# A nanobody against a PAS domain-containing protein

An arginine on a helix of the target, a PAS domain-containing protein from Microbacteriaceae, hydrogen-bonds with a run of residues in the starting nanobody's CDR3 loop. Nearby lie a small hydrophobic patch and a loop rich in proline and aspartate. All structures and outcomes here come from computation, with no affinity measured.

Target sequence: METTTVNSAELGRIFNALPESYVVVDPAGVIVAATDSFLAATGATRERVLGIDITVAFPDNPDDPDANGTTVLRNAINGVVSSGEDAEIPPQRYDMEQPDGSFDTRYWKPTFLPVFAADGSVEFVLHGAVDVTAQVVADQE

Starting nanobody: QVQLQESGGGLVQPGGSLRLSCAASGSGFSRYAFGWYRQPPGKQREWVATIDYKDQTNYADSVKGRFAISRDNAKNTVYLQMNDLKPEDTAVYYCNAYSRNGQSWGQGTQVTVSS

Here is the predicted structure of the unmutated complex.
Amino acid sequence: METTTVNSAELGRIFNALPESYVVVDPAGVIVAATDSFLAATGATRERVLGIDITVAFPDNPDDPDANGTTVLRNAINGVVSSGEDAEIPPQRYDMEQPDGSFDTRYWKPTFLPVFAADGSVEFVLHGAVDVTAQVVADQE
Amino acid sequence: QVQLQESGGGLVQPGGSLRLSCAASGSGFSRYAFGWYRQPPGKQREWVATIDYKDQTNYADSVKGRFAISRDNAKNTVYLQMNDLKPEDTAVYYCNAYSRNGQSWGQGTQVTVSS
């Protein structure tokens, strides 16, 4: 008798409703899921980002010649896939493109966790991104 | 909006090579990131390769070392060089353009790898 577990559709709605900003990618970095909080924090829609390489969906600010957020993100994802170990990186600048094409300055505290398939391979990477811009700006004053 | 047209698909023997082209029309080619996706028979569409706004490339594990994505901004064309083709590479291949204003998809080109 099945009485108390959620089905796949219900679990998906629960994941989307998590208060934390998460995005899920496959081992190559293609976005397969995101929480509503992640979409709100980044100004994205699920429709625009699902099935898209995360570094394409969230490009570096072209007006900042030192921008390297996409490189850091790709290296972290690749590292988790190869090692099977979680990663956490100190706050990183990663500006967010606005509807008008301009970029807002943002700082993020990123985390990366492997999600394993039954055979032990990394099936997904769970990427957490906490917007810490207010804290970083406050510390600089 | 950019409009995309794939070409270069066909029938090839295992171990062979093909070069797919994706011709883009419309304005703003250099602003787009591009990808190749494929849909094998009876399966969901899957990602193959991406070339981003800074010409950085990324590949699905199943094609790394065998496929190469490139772009030619002068010709408004994206390429997928496919080497050492295998029966499991059989699929309809789609070009995708991604920009701030949305996504565009081509109609697809069939690649069949069979002896």

Numbering is sequential along each chain and follows no antibody scheme. The arginine is target R48, and the patch includes target I52, V56 and A57. Each step is compared with the parent sequence, the best design up to that point.

## The hydrophobic patch

The first step, Y98K/Q103F in CDR3, is predicted to weaken binding. Binder Y98 lies against target R48, I52, V56 and A57 and hydrogen-bonds to R48, while binder Q103 only grazes the surface. The variant cannot be placed reliably, but losing the ring and bringing a positive charge near an arginine are both plausible costs.

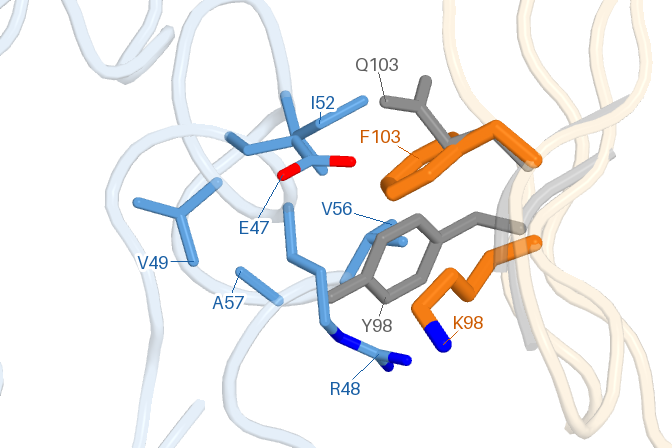
Y98K/Q103F is overlaid on the parent pose near target R48, I52 and V56, with old side chains gray, new ones orange and target residues blue. Here and below, any dashes link polar atoms that lie close in one sampled model; a bond that most other predictions lack is treated as absent in the text.

T50K, in CDR2, is predicted to be harmful. The compact threonine rests against target D53 and V56. Lysine could in principle pair with the aspartate, yet no dependable pose emerges, so it may be too long for the space.

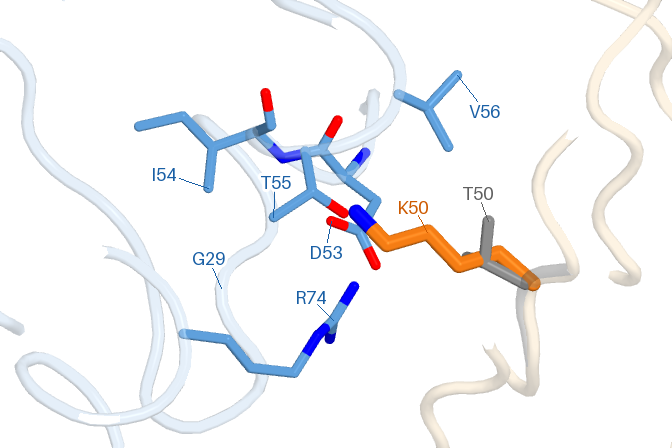
T50K is overlaid on the parent pose near target D53, V56 and R74.

Y98V/Q103I is predicted to impair binding. Valine keeps binder position 98 hydrophobic but lacks the reach and hydroxyl of the tyrosine that engages target R48. The variant's placement is uncertain, and the two substitutions cannot be judged separately.

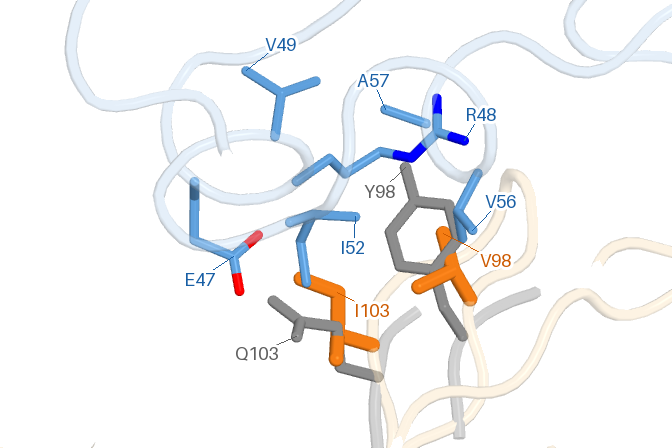
Y98V/Q103I is shown with target R48, I52, V56 and A57.

With D52S/Y98A, binding is predicted to weaken. Binder D52 only brushes target T55 and V56, so removing the tyrosine from the patch seems the likelier cost, although there is no trustworthy pose to support that inference.

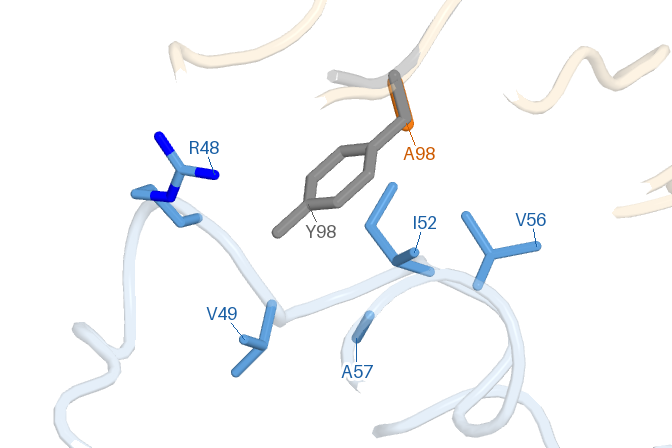
Y98A is overlaid on the parent pose near target R48, I52 and V56.

## The CDR2 edge

N58S is predicted to impair binding. Binder N58 hydrogen-bonds to target D53 and the backbone of A28, and leans on R74. The shorter serine may be unable to bridge these partners, though its own contacts are unresolved.

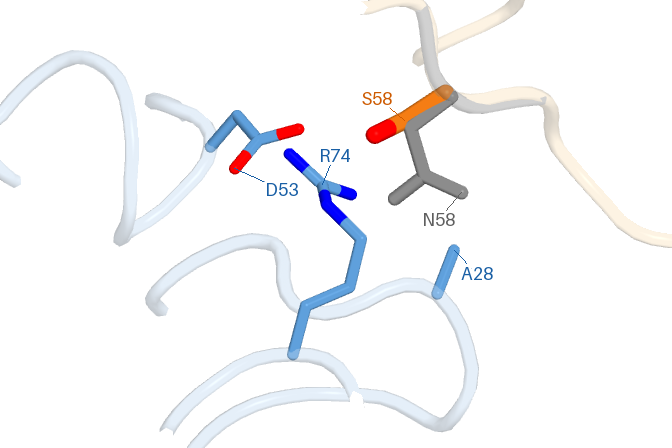
N58S is overlaid on the parent pose among target A28, D53 and R74.

Y53W/K54T/N58A/R100A is predicted to be harmful. It replaces that same asparagine, along with binder Y53 against target P59, binder K54 in a salt bridge with target D60, and binder R100 against target E97. No clear pose results, and no single substitution can be blamed. The starting nanobody remains the parent sequence.

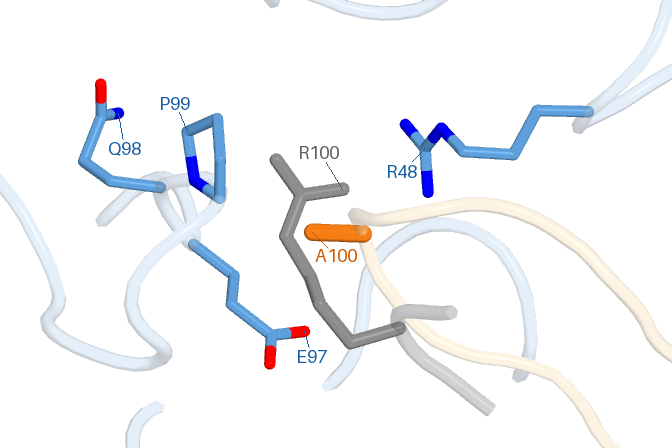
R100A is shown with target R48, E97, Q98 and P99.

## CDR3 between target R48 and E97

G102D is predicted to strengthen binding greatly, and it enters the parent sequence. The glycine hardly reaches target R48, whereas the aspartate hydrogen-bonds to it through its own backbone. Binder R100 and N101 gain contacts with target P99, and binder Q56 bonds to target T71, although binder T50 loses its packing on target D53. No salt bridge to R48 appears, so the benefit may come from restraining a flexible loop.

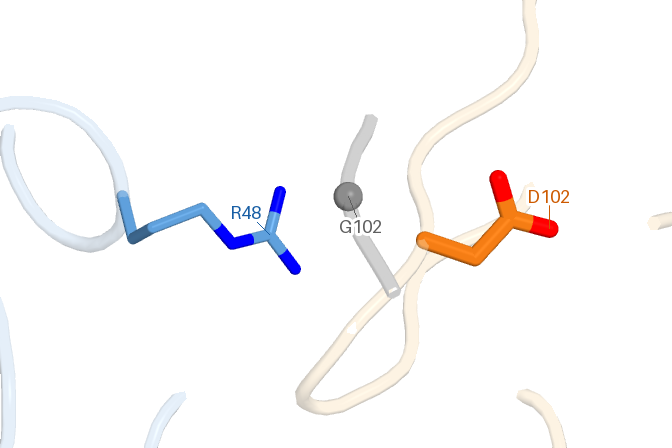
G102D is shown beside target R48.

R100Q is predicted to be very harmful. In the new parent, binder R100 bonds to the backbones of target G43 and E97 and lies along E97, Q98 and P99. Glutamine holds on to target R48 and E97 but loses the others, suggesting that arginine's reach matters in this arrangement of the loop.

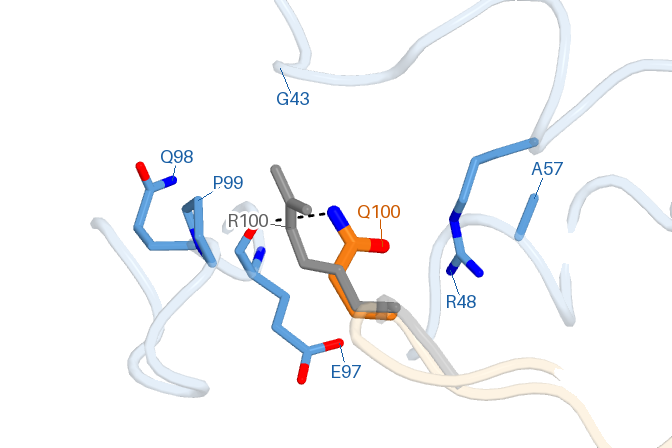
R100Q is shown with target G43, R48, E97, Q98 and P99.

For Y98N, the prediction is much weaker binding. Of the tyrosine's contacts with target R48, I52, V56 and A57, asparagine retains only V56. Binder Y37 picks up target I52 and binder R31 forms a salt bridge with target D63, but these apparently fail to compensate, and CDR2 loses packing on target P59 and D60.

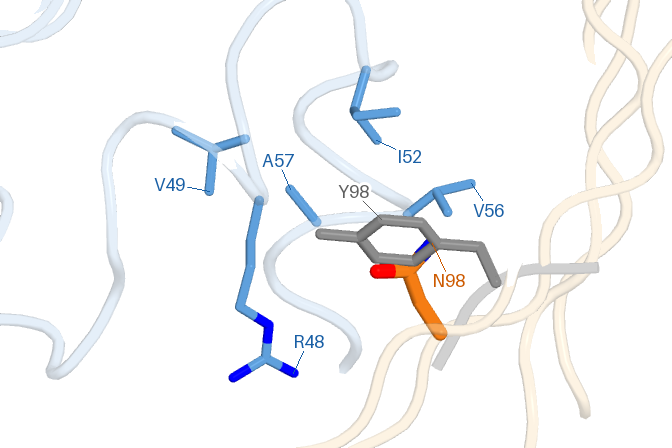
Y98N is shown with target R48, I52, V56 and A57.

R100Q/Q103V is predicted to impair binding severely. The arginine that spans target E97 to P99 is again removed, now along with a glutamine at the fringe of target R48 and I52. With no reliable pose, the valine's own effect is unknown.

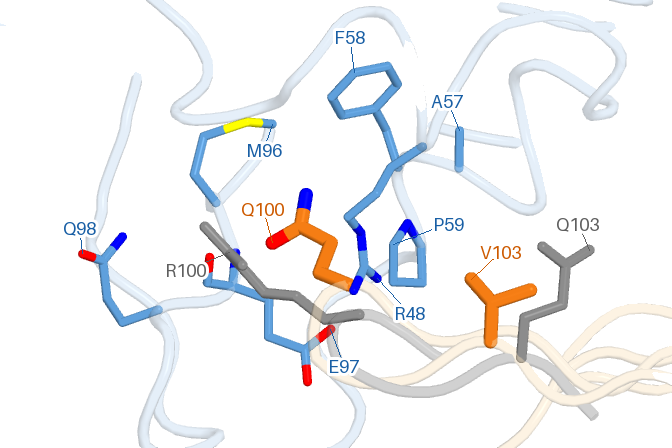
R100Q/Q103V is shown with target R48, F58, M96 and E97.

Y53F/Y98N/S99T/R100Q is predicted to improve binding, and all four substitutions are carried forward. Binder Q100 now settles against target F58, M96 and E97 and bonds to the backbones of P59, D95 and E97. An amide suits such a site because it both donates and accepts hydrogen bonds. Binder N98 bonds to target R48 and touches V56, while binder T99 preserves the backbone bond to R48. Binder F53 stays against target D60 and P62, giving up P59 and a hydrogen bond.

Y98N and R100Q are each predicted to be very harmful alone, so context matters. One reading is that a smaller residue at 98 lets the glutamine reach a new site, though Y53F and S99T may also contribute.

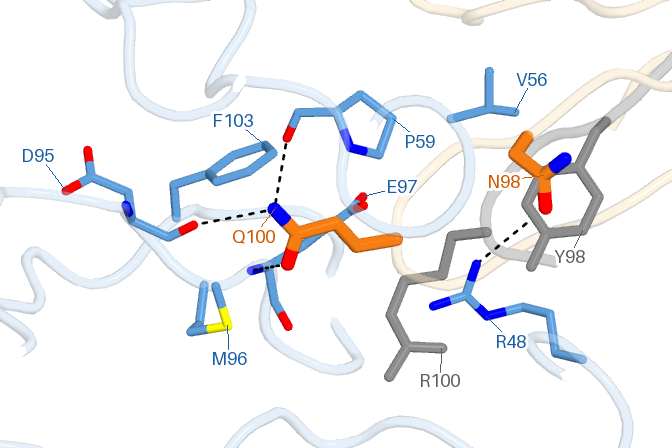
R100Q and Y98N are shown with target R48, V56, P59, D95, M96 and E97.

N96S/N98R is predicted to weaken binding sharply. Binder position 96 loses its faint contact with the patch. Binder R98 reaches target I52 and V56 and bonds to the backbone of R48, but binder T99 loses its bond to R48, and binder A33 and T50 lose packing. A long cation beside the target's arginine may disturb how the loop sits.

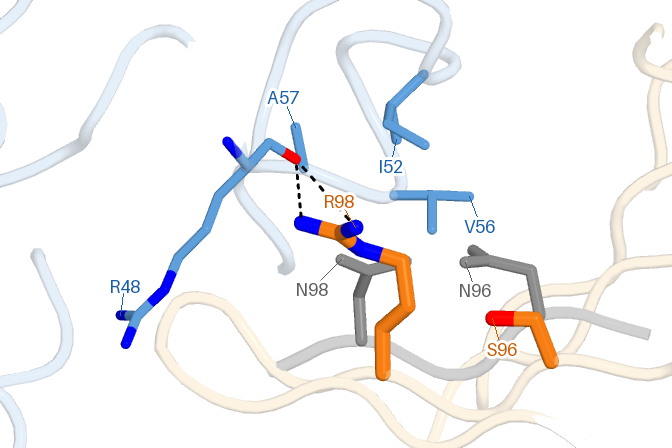
N96S/N98R is shown with target R48, I52, V56 and A57.

## The proline-rich loop and the E97 strand

F53L/N101T is predicted to be helpful and gives the next parent sequence. Binder L53 touches target P59 and P62, where phenylalanine touches D60 and P62, and an aliphatic side chain plausibly suits the two proline rings. Binder T101 keeps the asparagine's contacts with target E97 but drops its bond to Q98. Hydrogen bonds form from binder T99 to target E97 and from binder N58 to target D53, while binder K54 loses its salt bridge. Either substitution, or both, could account for the gain.

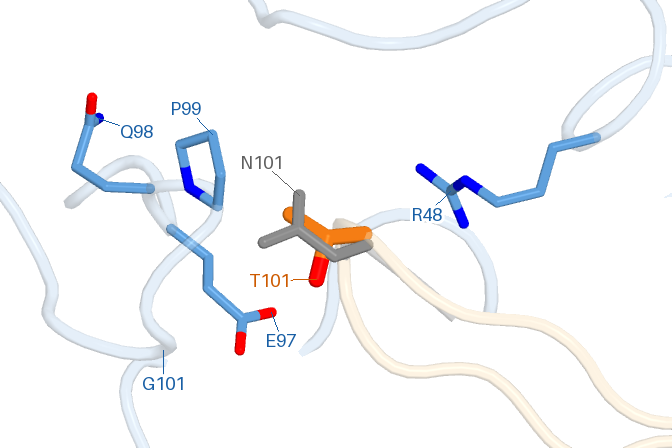
N101T is shown with target R48, E97, Q98 and P99.

N98Y/T99S/Q100R/T101N, which restores four starting residues, is predicted to be very harmful. Tyrosine covers the patch again and arginine returns to target Q98 and P99, but the pose shifts. The glutamine's contacts with target F58, P59, D95 and M96 vanish, as does the salt bridge from binder R31 to target D63. These CDR3 residues appear to work as a set.

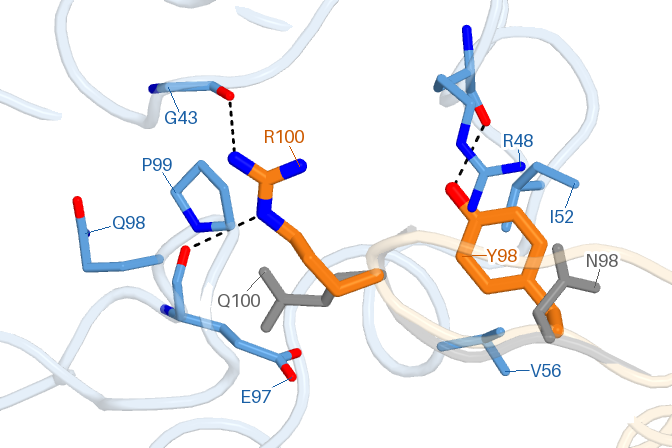
Q100R and N98Y are shown near target R48, V56, E97 and P99, with the parent binder overlaid on the new pose.

With N98E/Q100Y/D102S/Q103M, binding is predicted to be greatly impaired. The step replaces the amides of binder N98 and Q103, both bonded to target R48, along with binder Q100 and the now lightly touching D102. Tyrosine may fit poorly in the Q100 site, but the complex is too uncertain to identify a cause.

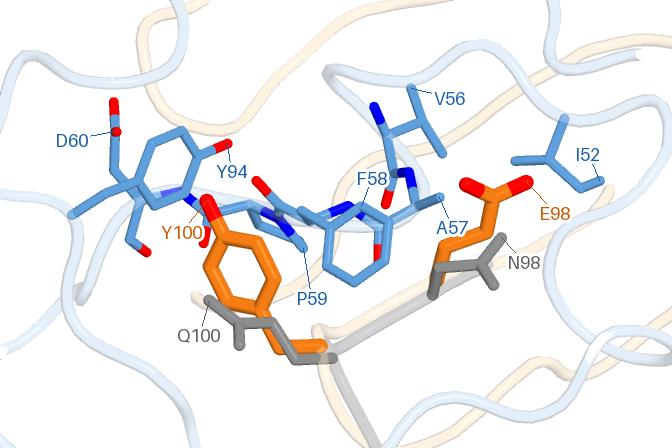
Q100Y and N98E are overlaid on the parent pose near target V56, F58, P59 and Y94.

F34I/D52S/L53S/N96Q is predicted to weaken binding substantially. Binder S53 merely grazes target D60, leaving the prolines that leucine covers, and binder T50 loses its hydrogen bond to target D53. The other three positions have little contact before or after. Lost proline packing is a plausible cause, though changes within the nanobody could also matter.

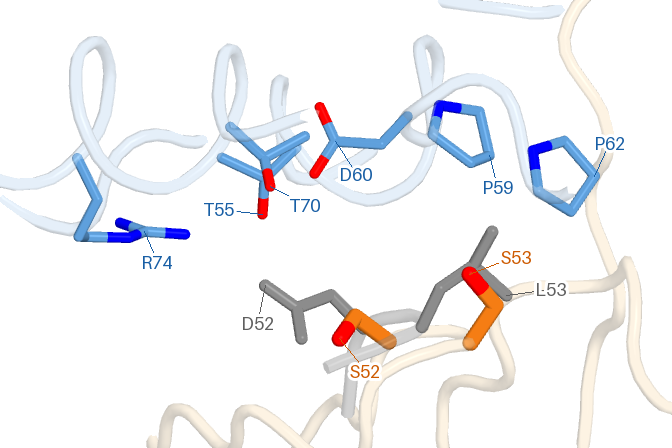
L53S and D52S are shown with target T55, P59, D60 and P62.

## The interface as a whole

The best design carries Y53L/Y98N/S99T/R100Q/N101T/G102D. Its interface is modelled with confidence, and it is predicted to bind far better than the starting nanobody.

Final nanobody: QVQLQESGGGLVQPGGSLRLSCAASGSGFSRYAFGWYRQPPGKQREWVATIDLKDQTNYADSVKGRFAISRDNAKNTVYLQMNDLKPEDTAVYYCNANTQTDQSWGQGTQVTVSS

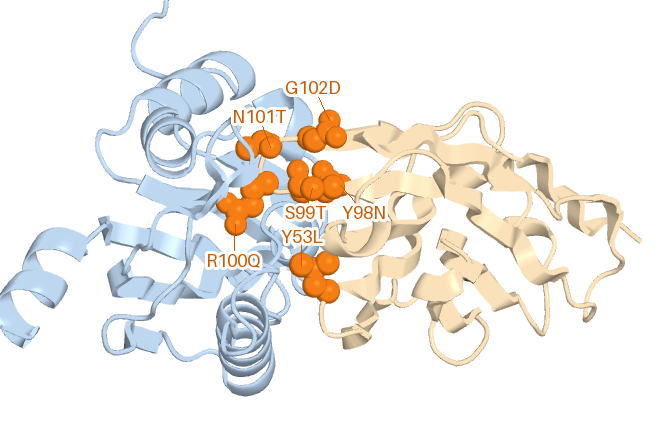
The final complex shows the target in pale blue and the binder in pale orange, with side chains that differ from the start as orange spheres.

The predictions favor a CDR3 whose backbone hydrogen-bonds to target R48 and E97. On the binder, this goes with a small amide at 98, threonines at 99 and 101, and a glutamine at 100 that reaches the target's backbone. Aspartate is preferred to glycine at 102, the only gain traced to a single substitution.

Around that center, they favor nonpolar contact from binder L53 to target P59 and P62, from binder A33 to target V56 and P59, from binder Y37 and W105 to target I52, and from binder W47 to target A28 and V30. The compact polar binder residues T50 and N58 engage target D53, and binder R31 pairs with target D63.

The predictions argue against lysine at binder position 50 and serine at 58. Less directly, since other substitutions accompany them, they disfavor charged residues at 98 and serine at 53. Positions 98 and 100 are best chosen together, because exchanging either the tyrosine or the arginine for its amide alone is predicted to weaken binding greatly.